Client: The target is a PemK/MazF family toxin from a type II toxin-antitoxin system of Bacillota, and the binder is a nanobody.

Target sequence: MTGKAYVSTFQYYDIRSKKMSFKSRPVLVIGQADTSDYVVLPISRVTNKANLDNYYDVPIDPTDAPKMNLKQLSYVRTHKQTVVNAASLTKEIIDFRTEYEEIYLKILSKVEEFQSDLIKNAI

Starting design: QVQLVESGGGLVQAGGSLRLSCAASGIPDSLAYMGWYRQAPGKERELVAGINFERDSTYYADSVKGRFTISRDNAKNTVYLQMNSLKPEDTAVYYCAAIGVNDDYELYWGQGTQVTVSS

How does this design sit on the target?

Consultant: It has no reliably predicted position, so there are no starting contacts to describe. All the structures and binding effects discussed here are computed predictions, and none is a measurement. Residues are numbered sequentially along each chain, without an antibody numbering scheme. Each trial is compared with the baseline, meaning the best design so far.

Client: What does L107F do in the binder's CDR3?

Consultant: It comes out behind in the prediction and is dropped. Phenylalanine replaces a branched aliphatic side chain with a larger, flat ring, but neither version settles convincingly on the target, so contacts cannot explain the difference.

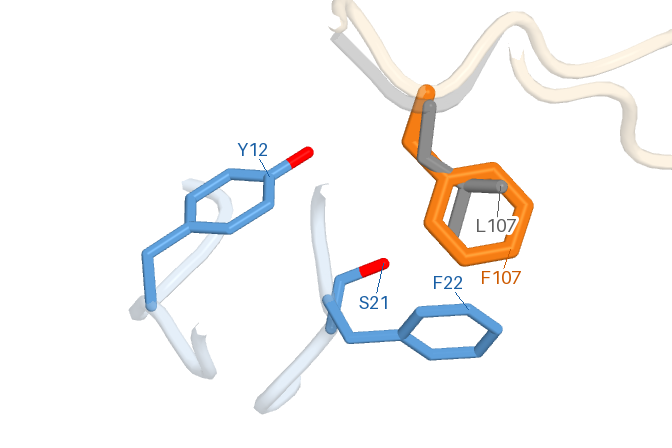
L107F near target Y12, S21 and F22, with the old binder overlaid on the new pose, the old side chain gray, the new one orange and target residues blue. Dashes in these pictures mark polar contacts in a single prediction; only those that persist from model to model count as bonds in the text.

Client: And N52I/E106D, in CDR2 and CDR3?

Consultant: The pair comes out far ahead in the prediction and becomes the baseline. The binder now has a defined position. Its I52 rests against target A87 and T90, whose methyl groups plausibly suit a nonpolar side chain better than asparagine's amide. Binder D106, shorter than glutamate but still acidic, only grazes target S24. The contacts point toward position 52, but this trial cannot divide the credit.

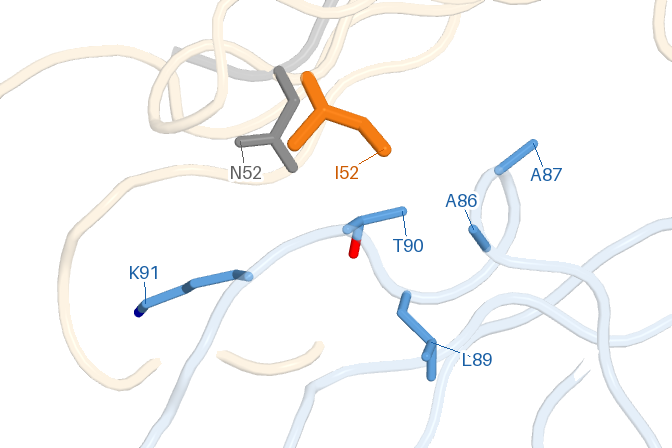
N52I beside target A86, A87, L89, T90 and K91.

Client: What about I52V at that same CDR2 position?

Consultant: It is predicted to be deleterious, so I52 stays. Isoleucine reaches both A87 and T90 on the target, whereas valine, one carbon smaller, keeps only T90. Both are nonpolar and branched, which suggests that reach matters here as well as chemistry.

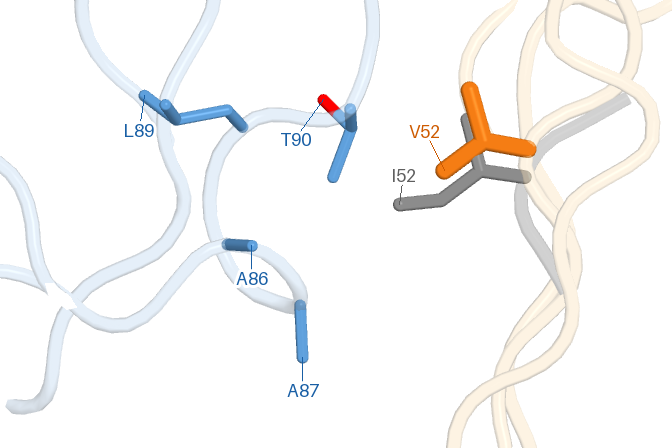
I52V with target A86, A87, L89 and T90.

Client: How does A32Q/I99F fare, in CDR1 and CDR3?

Consultant: It falls far behind in the prediction, and neither substitution is kept. In the baseline, binder A32 lies against target K91 and binder I99 against target T90. With both enlarged, the binder has no dependable placement. Crowding over these adjacent target residues is a reasonable inference, though either substitution could be responsible.

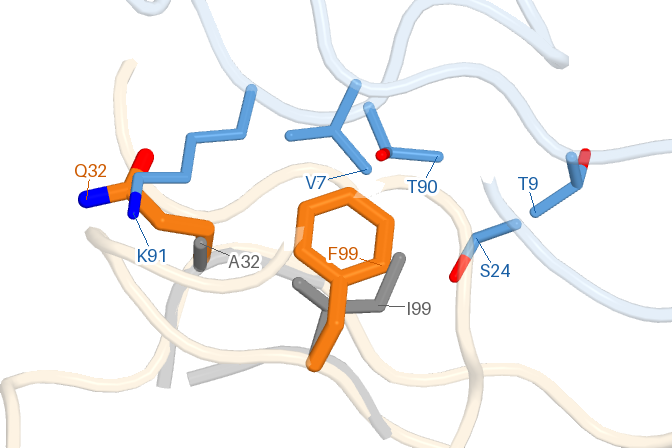
A32Q/I99F overlaid on the earlier design's pose, with target V7, T9, S24, T90 and K91.

Client: What happens with N102G in CDR3?

Consultant: This substitution is predicted to be beneficial and joins the baseline. Binder residue 102 hydrogen-bonds to target K91 through its backbone, so the bond survives removal of the side chain. Binder Y105 also gains a contact with K91. Glycine allows backbone angles that are difficult for other residues, and may let the loop fit more comfortably around that lysine.

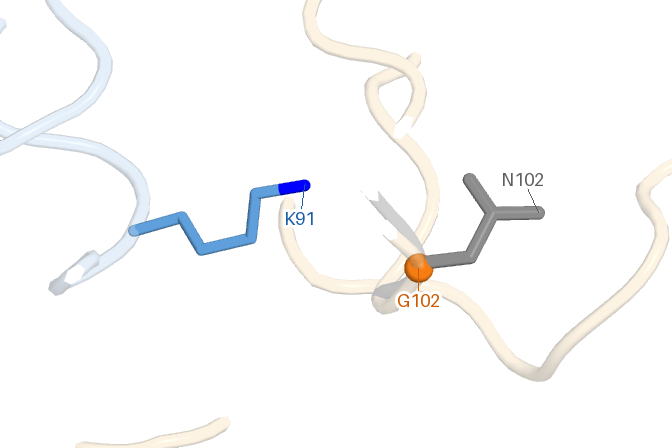
N102G next to target K91.

Client: Does P28T in CDR1 make a difference?

Consultant: It comes out behind in the prediction, and proline is retained. Neither residue makes a lasting contact with the target, yet binder Y105 loses its contact with target K91. Proline's rigidity may help shape CDR1 and the loop beside it, but any such effect is indirect.

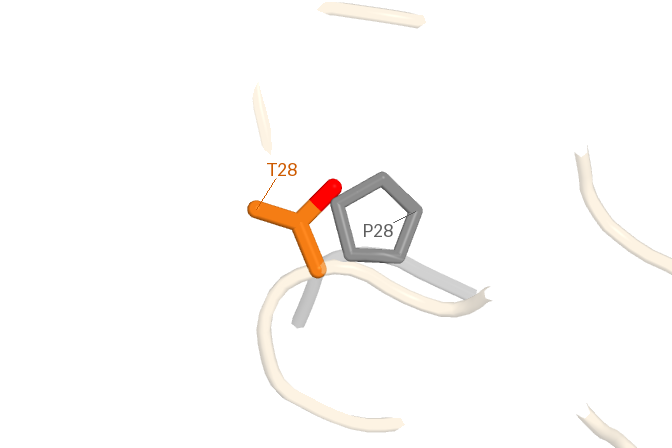
P28T, with no target residue close enough to be drawn.

Client: And G100P in CDR3?

Consultant: The prediction is neutral, and the baseline keeps G100. Both residues make a backbone hydrogen bond to target K91. Proline has no backbone NH and restricts the chain's angles, so the bond presumably uses the carbonyl oxygen, and glycine's flexibility seems unnecessary here.

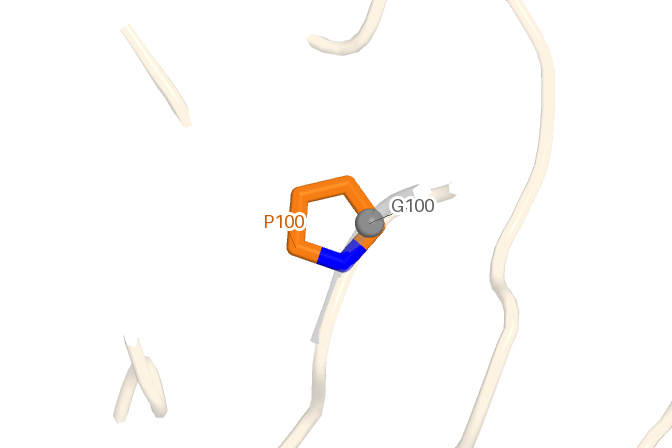
G100P, with no target residue near enough to show.

Client: What does D103P do, further along that loop?

Consultant: It is predicted to be deleterious, so D103 remains. Proline still sits against target N69, as aspartate does, but the contact between binder Y105 and target K91 disappears. The ring may bend the loop unfavorably, or a polar side chain may simply be a better neighbor for the target's asparagine.

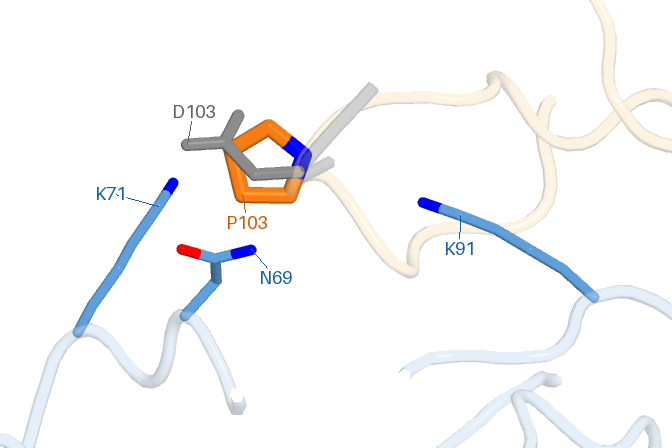
D103P among target N69, K71 and K91.

Client: How about E54K/L107Y, in CDR2 and CDR3?

Consultant: That pair is predicted to be strongly deleterious and is discarded. In the baseline, binder E54 lies against target K91 and E92 and hydrogen-bonds to the backbone of E92. Binder L107 nestles against target T9, F22 and K23, with a backbone hydrogen bond to S24. The variant cannot be placed with confidence.

Lysine might seem attractive because E54 sits near the like charge of E92, but it also brings a positive charge toward K91 and cannot accept a hydrogen bond with its side chain. Tyrosine, meanwhile, may be too bulky for leucine's site. The two explanations cannot be separated here.

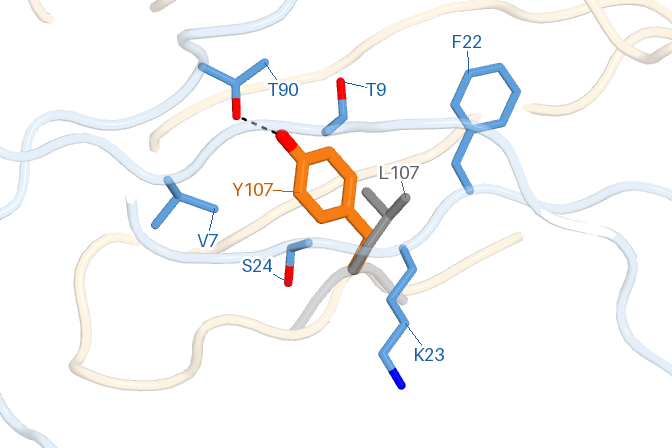
L107Y with target V7, T9, F22, K23, S24 and T90.

Client: What is the outcome of V101G in CDR3?

Consultant: It comes out ahead in the prediction and is carried forward. Valine and glycine both only brush target K91, so the contacts do not explain the gain. Binder positions 100 to 102 are now all glycine, which could ease the loop's path past the lysine.

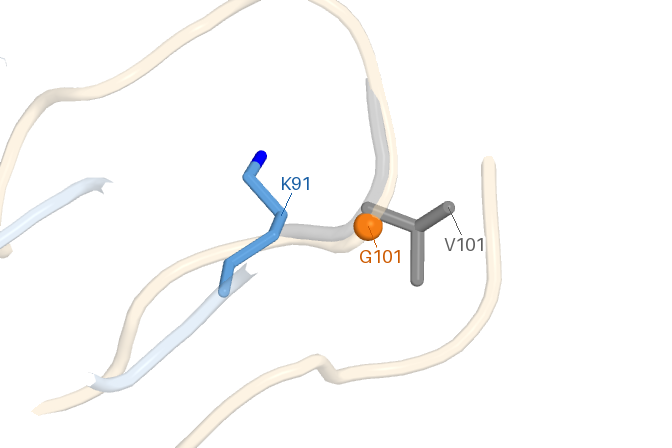
V101G beside target K91.

Client: And D106S, also in CDR3?

Consultant: It is predicted to be neutral, so D106 stays. Serine, like aspartate, scarcely meets target S24. Elsewhere, binder G101 gains a backbone hydrogen bond to target K91 while binder Y105 loses its contact with that residue. These changes may offset each other, or that particular Y105 contact may count for little.

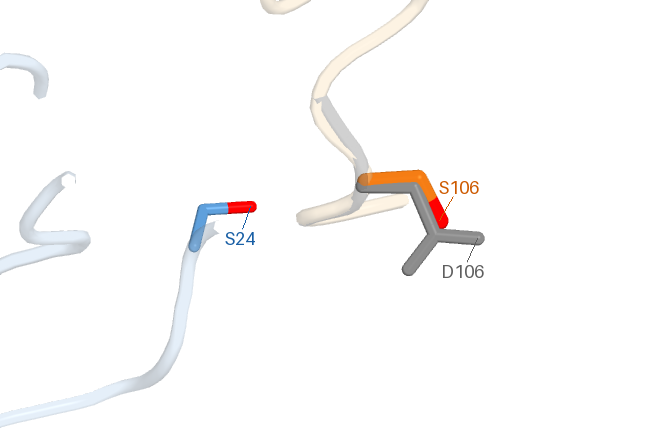
D106S next to target S24.

Client: What does Y105Q/L107W do in the same loop?

Consultant: The design comes out far behind in the prediction, leaving the baseline as it is. Binder Y105 ordinarily fits against target V7, P26, K91 and I93. It also hydrogen-bonds through its backbone to target S24 and through its hydroxyl to the backbone of target M68. Binder L107 covers target T9, F22 and K23 and likewise bonds to S24.

After the substitutions, no reliable binding arrangement emerges. Glutamine removes a broad ring from a largely nonpolar patch, and tryptophan adds considerable bulk at the neighboring site. Either or both could account for the loss.

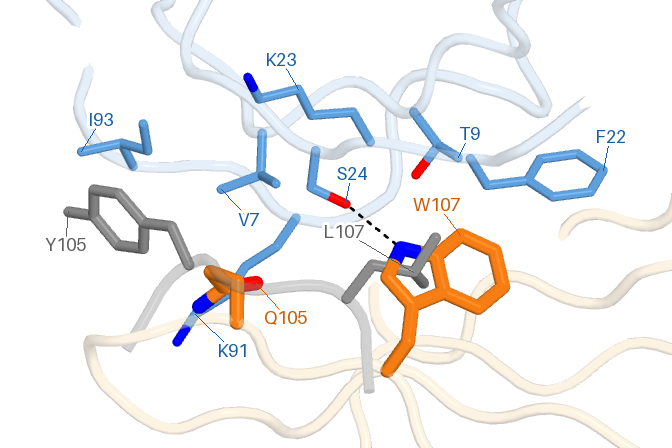
Y105Q/L107W with target V7, T9, F22, K23, S24, K91 and I93.

Client: How does G100Q fare in CDR3?

Consultant: It comes out level in the prediction and is not adopted. The backbone hydrogen bond to target K91 persists, and binder D104 gains another to the same lysine without a clear benefit. With glycine, proline and glutamine all tolerated, position 100 appears to contribute mainly through its backbone.

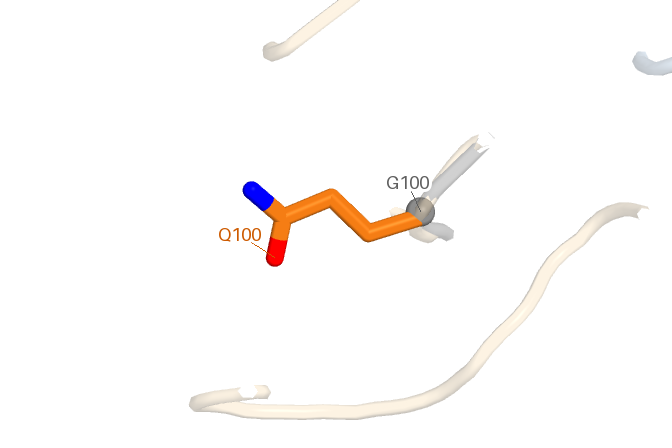
G100Q, with no target residue within drawing range.

Client: What about Y105F?

Consultant: This substitution is predicted to be neutral, and the baseline retains tyrosine. Removing the hydroxyl removes the hydrogen bond to the backbone of target M68. The ring keeps target V7, P26 and I93 and exchanges K91 for N69 and L70, while the backbone bond to S24 holds. Binder D104 also gains a backbone bond to target K91. The inference is that covering the nonpolar patch matters more than the hydroxyl does.

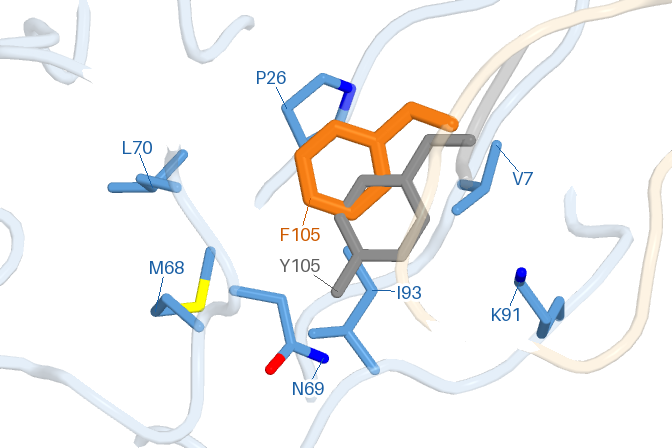
Y105F among target V7, P26, M68, N69, L70, K91 and I93.

Client: And D106N, next door?

Consultant: The prediction is essentially unchanged, so D106 stays. Asparagine has nearly the shape of aspartate without its charge, and makes the same glancing contact with target S24. Together with the serine trial, this suggests that a negative charge is not needed here.

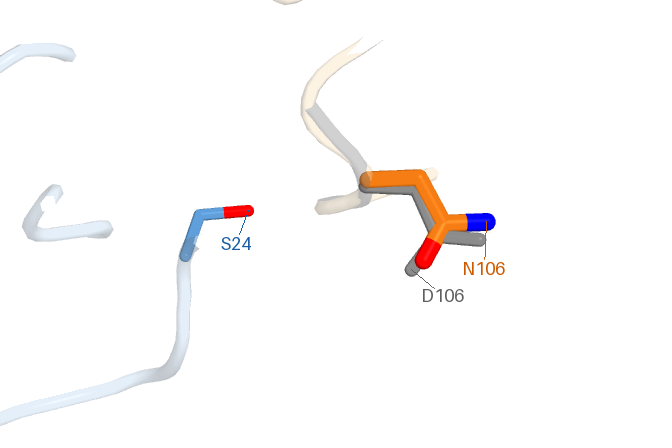
D106N beside target S24.

Client: What happens with E54Y/G102W, in CDR2 and CDR3?

Consultant: Together they are predicted to be highly deleterious, and neither is kept. In the baseline, binder E54 touches target K91 and bonds to the backbone of target E92, while the backbone of binder G102 bonds to K91. The variant has no well-defined position on the target. Two large rings near that lysine could crowd it, and losing the glutamate or the flexible glycine could also matter. Neither substitution can be blamed individually.

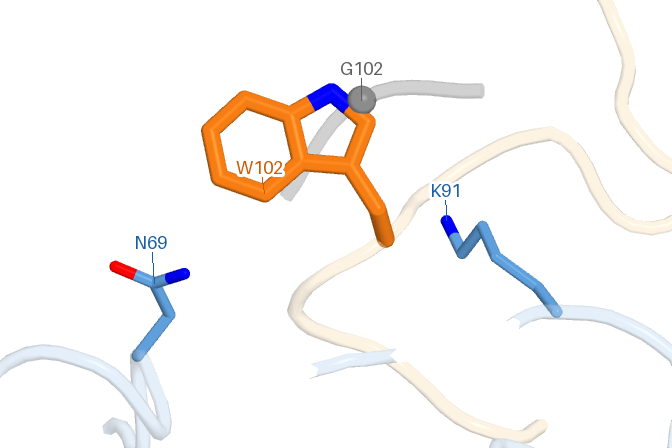
G102W overlaid on the earlier design's pose, with target N69 and K91.

Client: How does Y33R do in CDR1?

Consultant: It lands far behind in the prediction, so Y33 is retained. Tyrosine rests on target T90. With arginine, the binder adopts a different pose, in which the new residue touches target N69 and hydrogen-bonds to the backbones of target P66 and L70. The ring on T90 probably helps hold the baseline's orientation, and new hydrogen bonds in another pose need not make up for it.

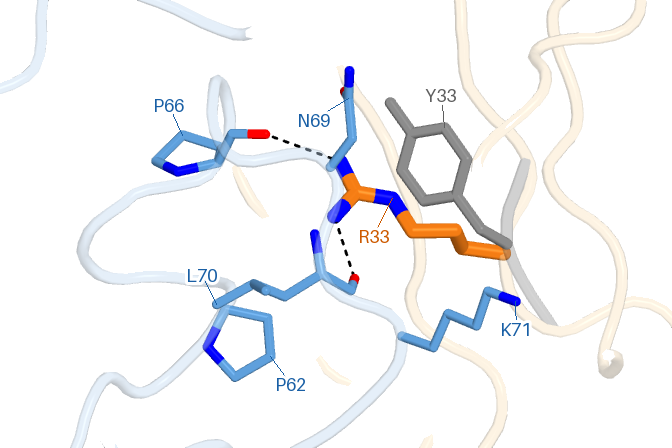
Y33R with the old binder overlaid on the new pose, near target P62, P66, N69, L70 and K71.

Client: Which design is best overall?

Consultant: The one carrying N52I/V101G/N102G/E106D. It comes out far ahead of the start in the prediction, with a confidently modelled interface.

Final design: QVQLVESGGGLVQAGGSLRLSCAASGIPDSLAYMGWYRQAPGKERELVAGIIFERDSTYYADSVKGRFTISRDNAKNTVYLQMNSLKPEDTAVYYCAAIGGGDDYDLYWGQGTQVTVSS

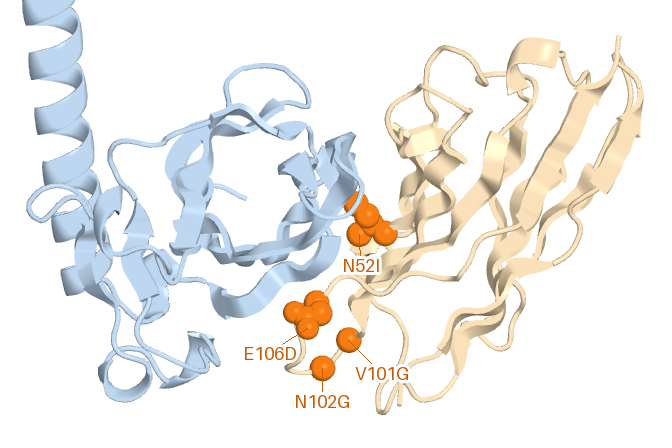
The whole final complex, with the target pale blue, the binder pale orange and the side chains that differ from the start as orange spheres.

Client: What does this target want from a binder?

Consultant: The predictions favor a close fit around target A87, T90 and K91. At binder position 52 they prefer a nonpolar side chain that reaches both A87 and T90, as isoleucine does. Binder Y33 and I99 also cover T90, Y59 meets A87, and the small A32 lies against K91. Binder E54 and R55 add hydrogen bonds to the target's backbone, E54 at E92 and R55 at A86 and L89.

In CDR3, the predictions favor glycine at 101 and 102, where the loop passes target K91, and aspartate over proline at 103, which hydrogen-bonds to target N69 in the final design. Either tyrosine or phenylalanine at 105 suits the target's V7, P26 and I93 patch. Leucine at 107 fits against target T9, F22 and K23, and both positions bond to S24 through their backbones. The binder's framework Y37 and W109 also meet target F22, though no trial tests them. Binder positions 100 and 106 accept several side chains.

The predictions argue against shortening I52, putting arginine at 33 or proline at 103, and exchanging P28 for threonine. Every design with an aromatic residue at 107 also falls behind. Added bulk at 32, 99 or 102, replacement of E54 and loss of the ring at 105 all look unfavorable too, although that evidence comes only from paired substitutions.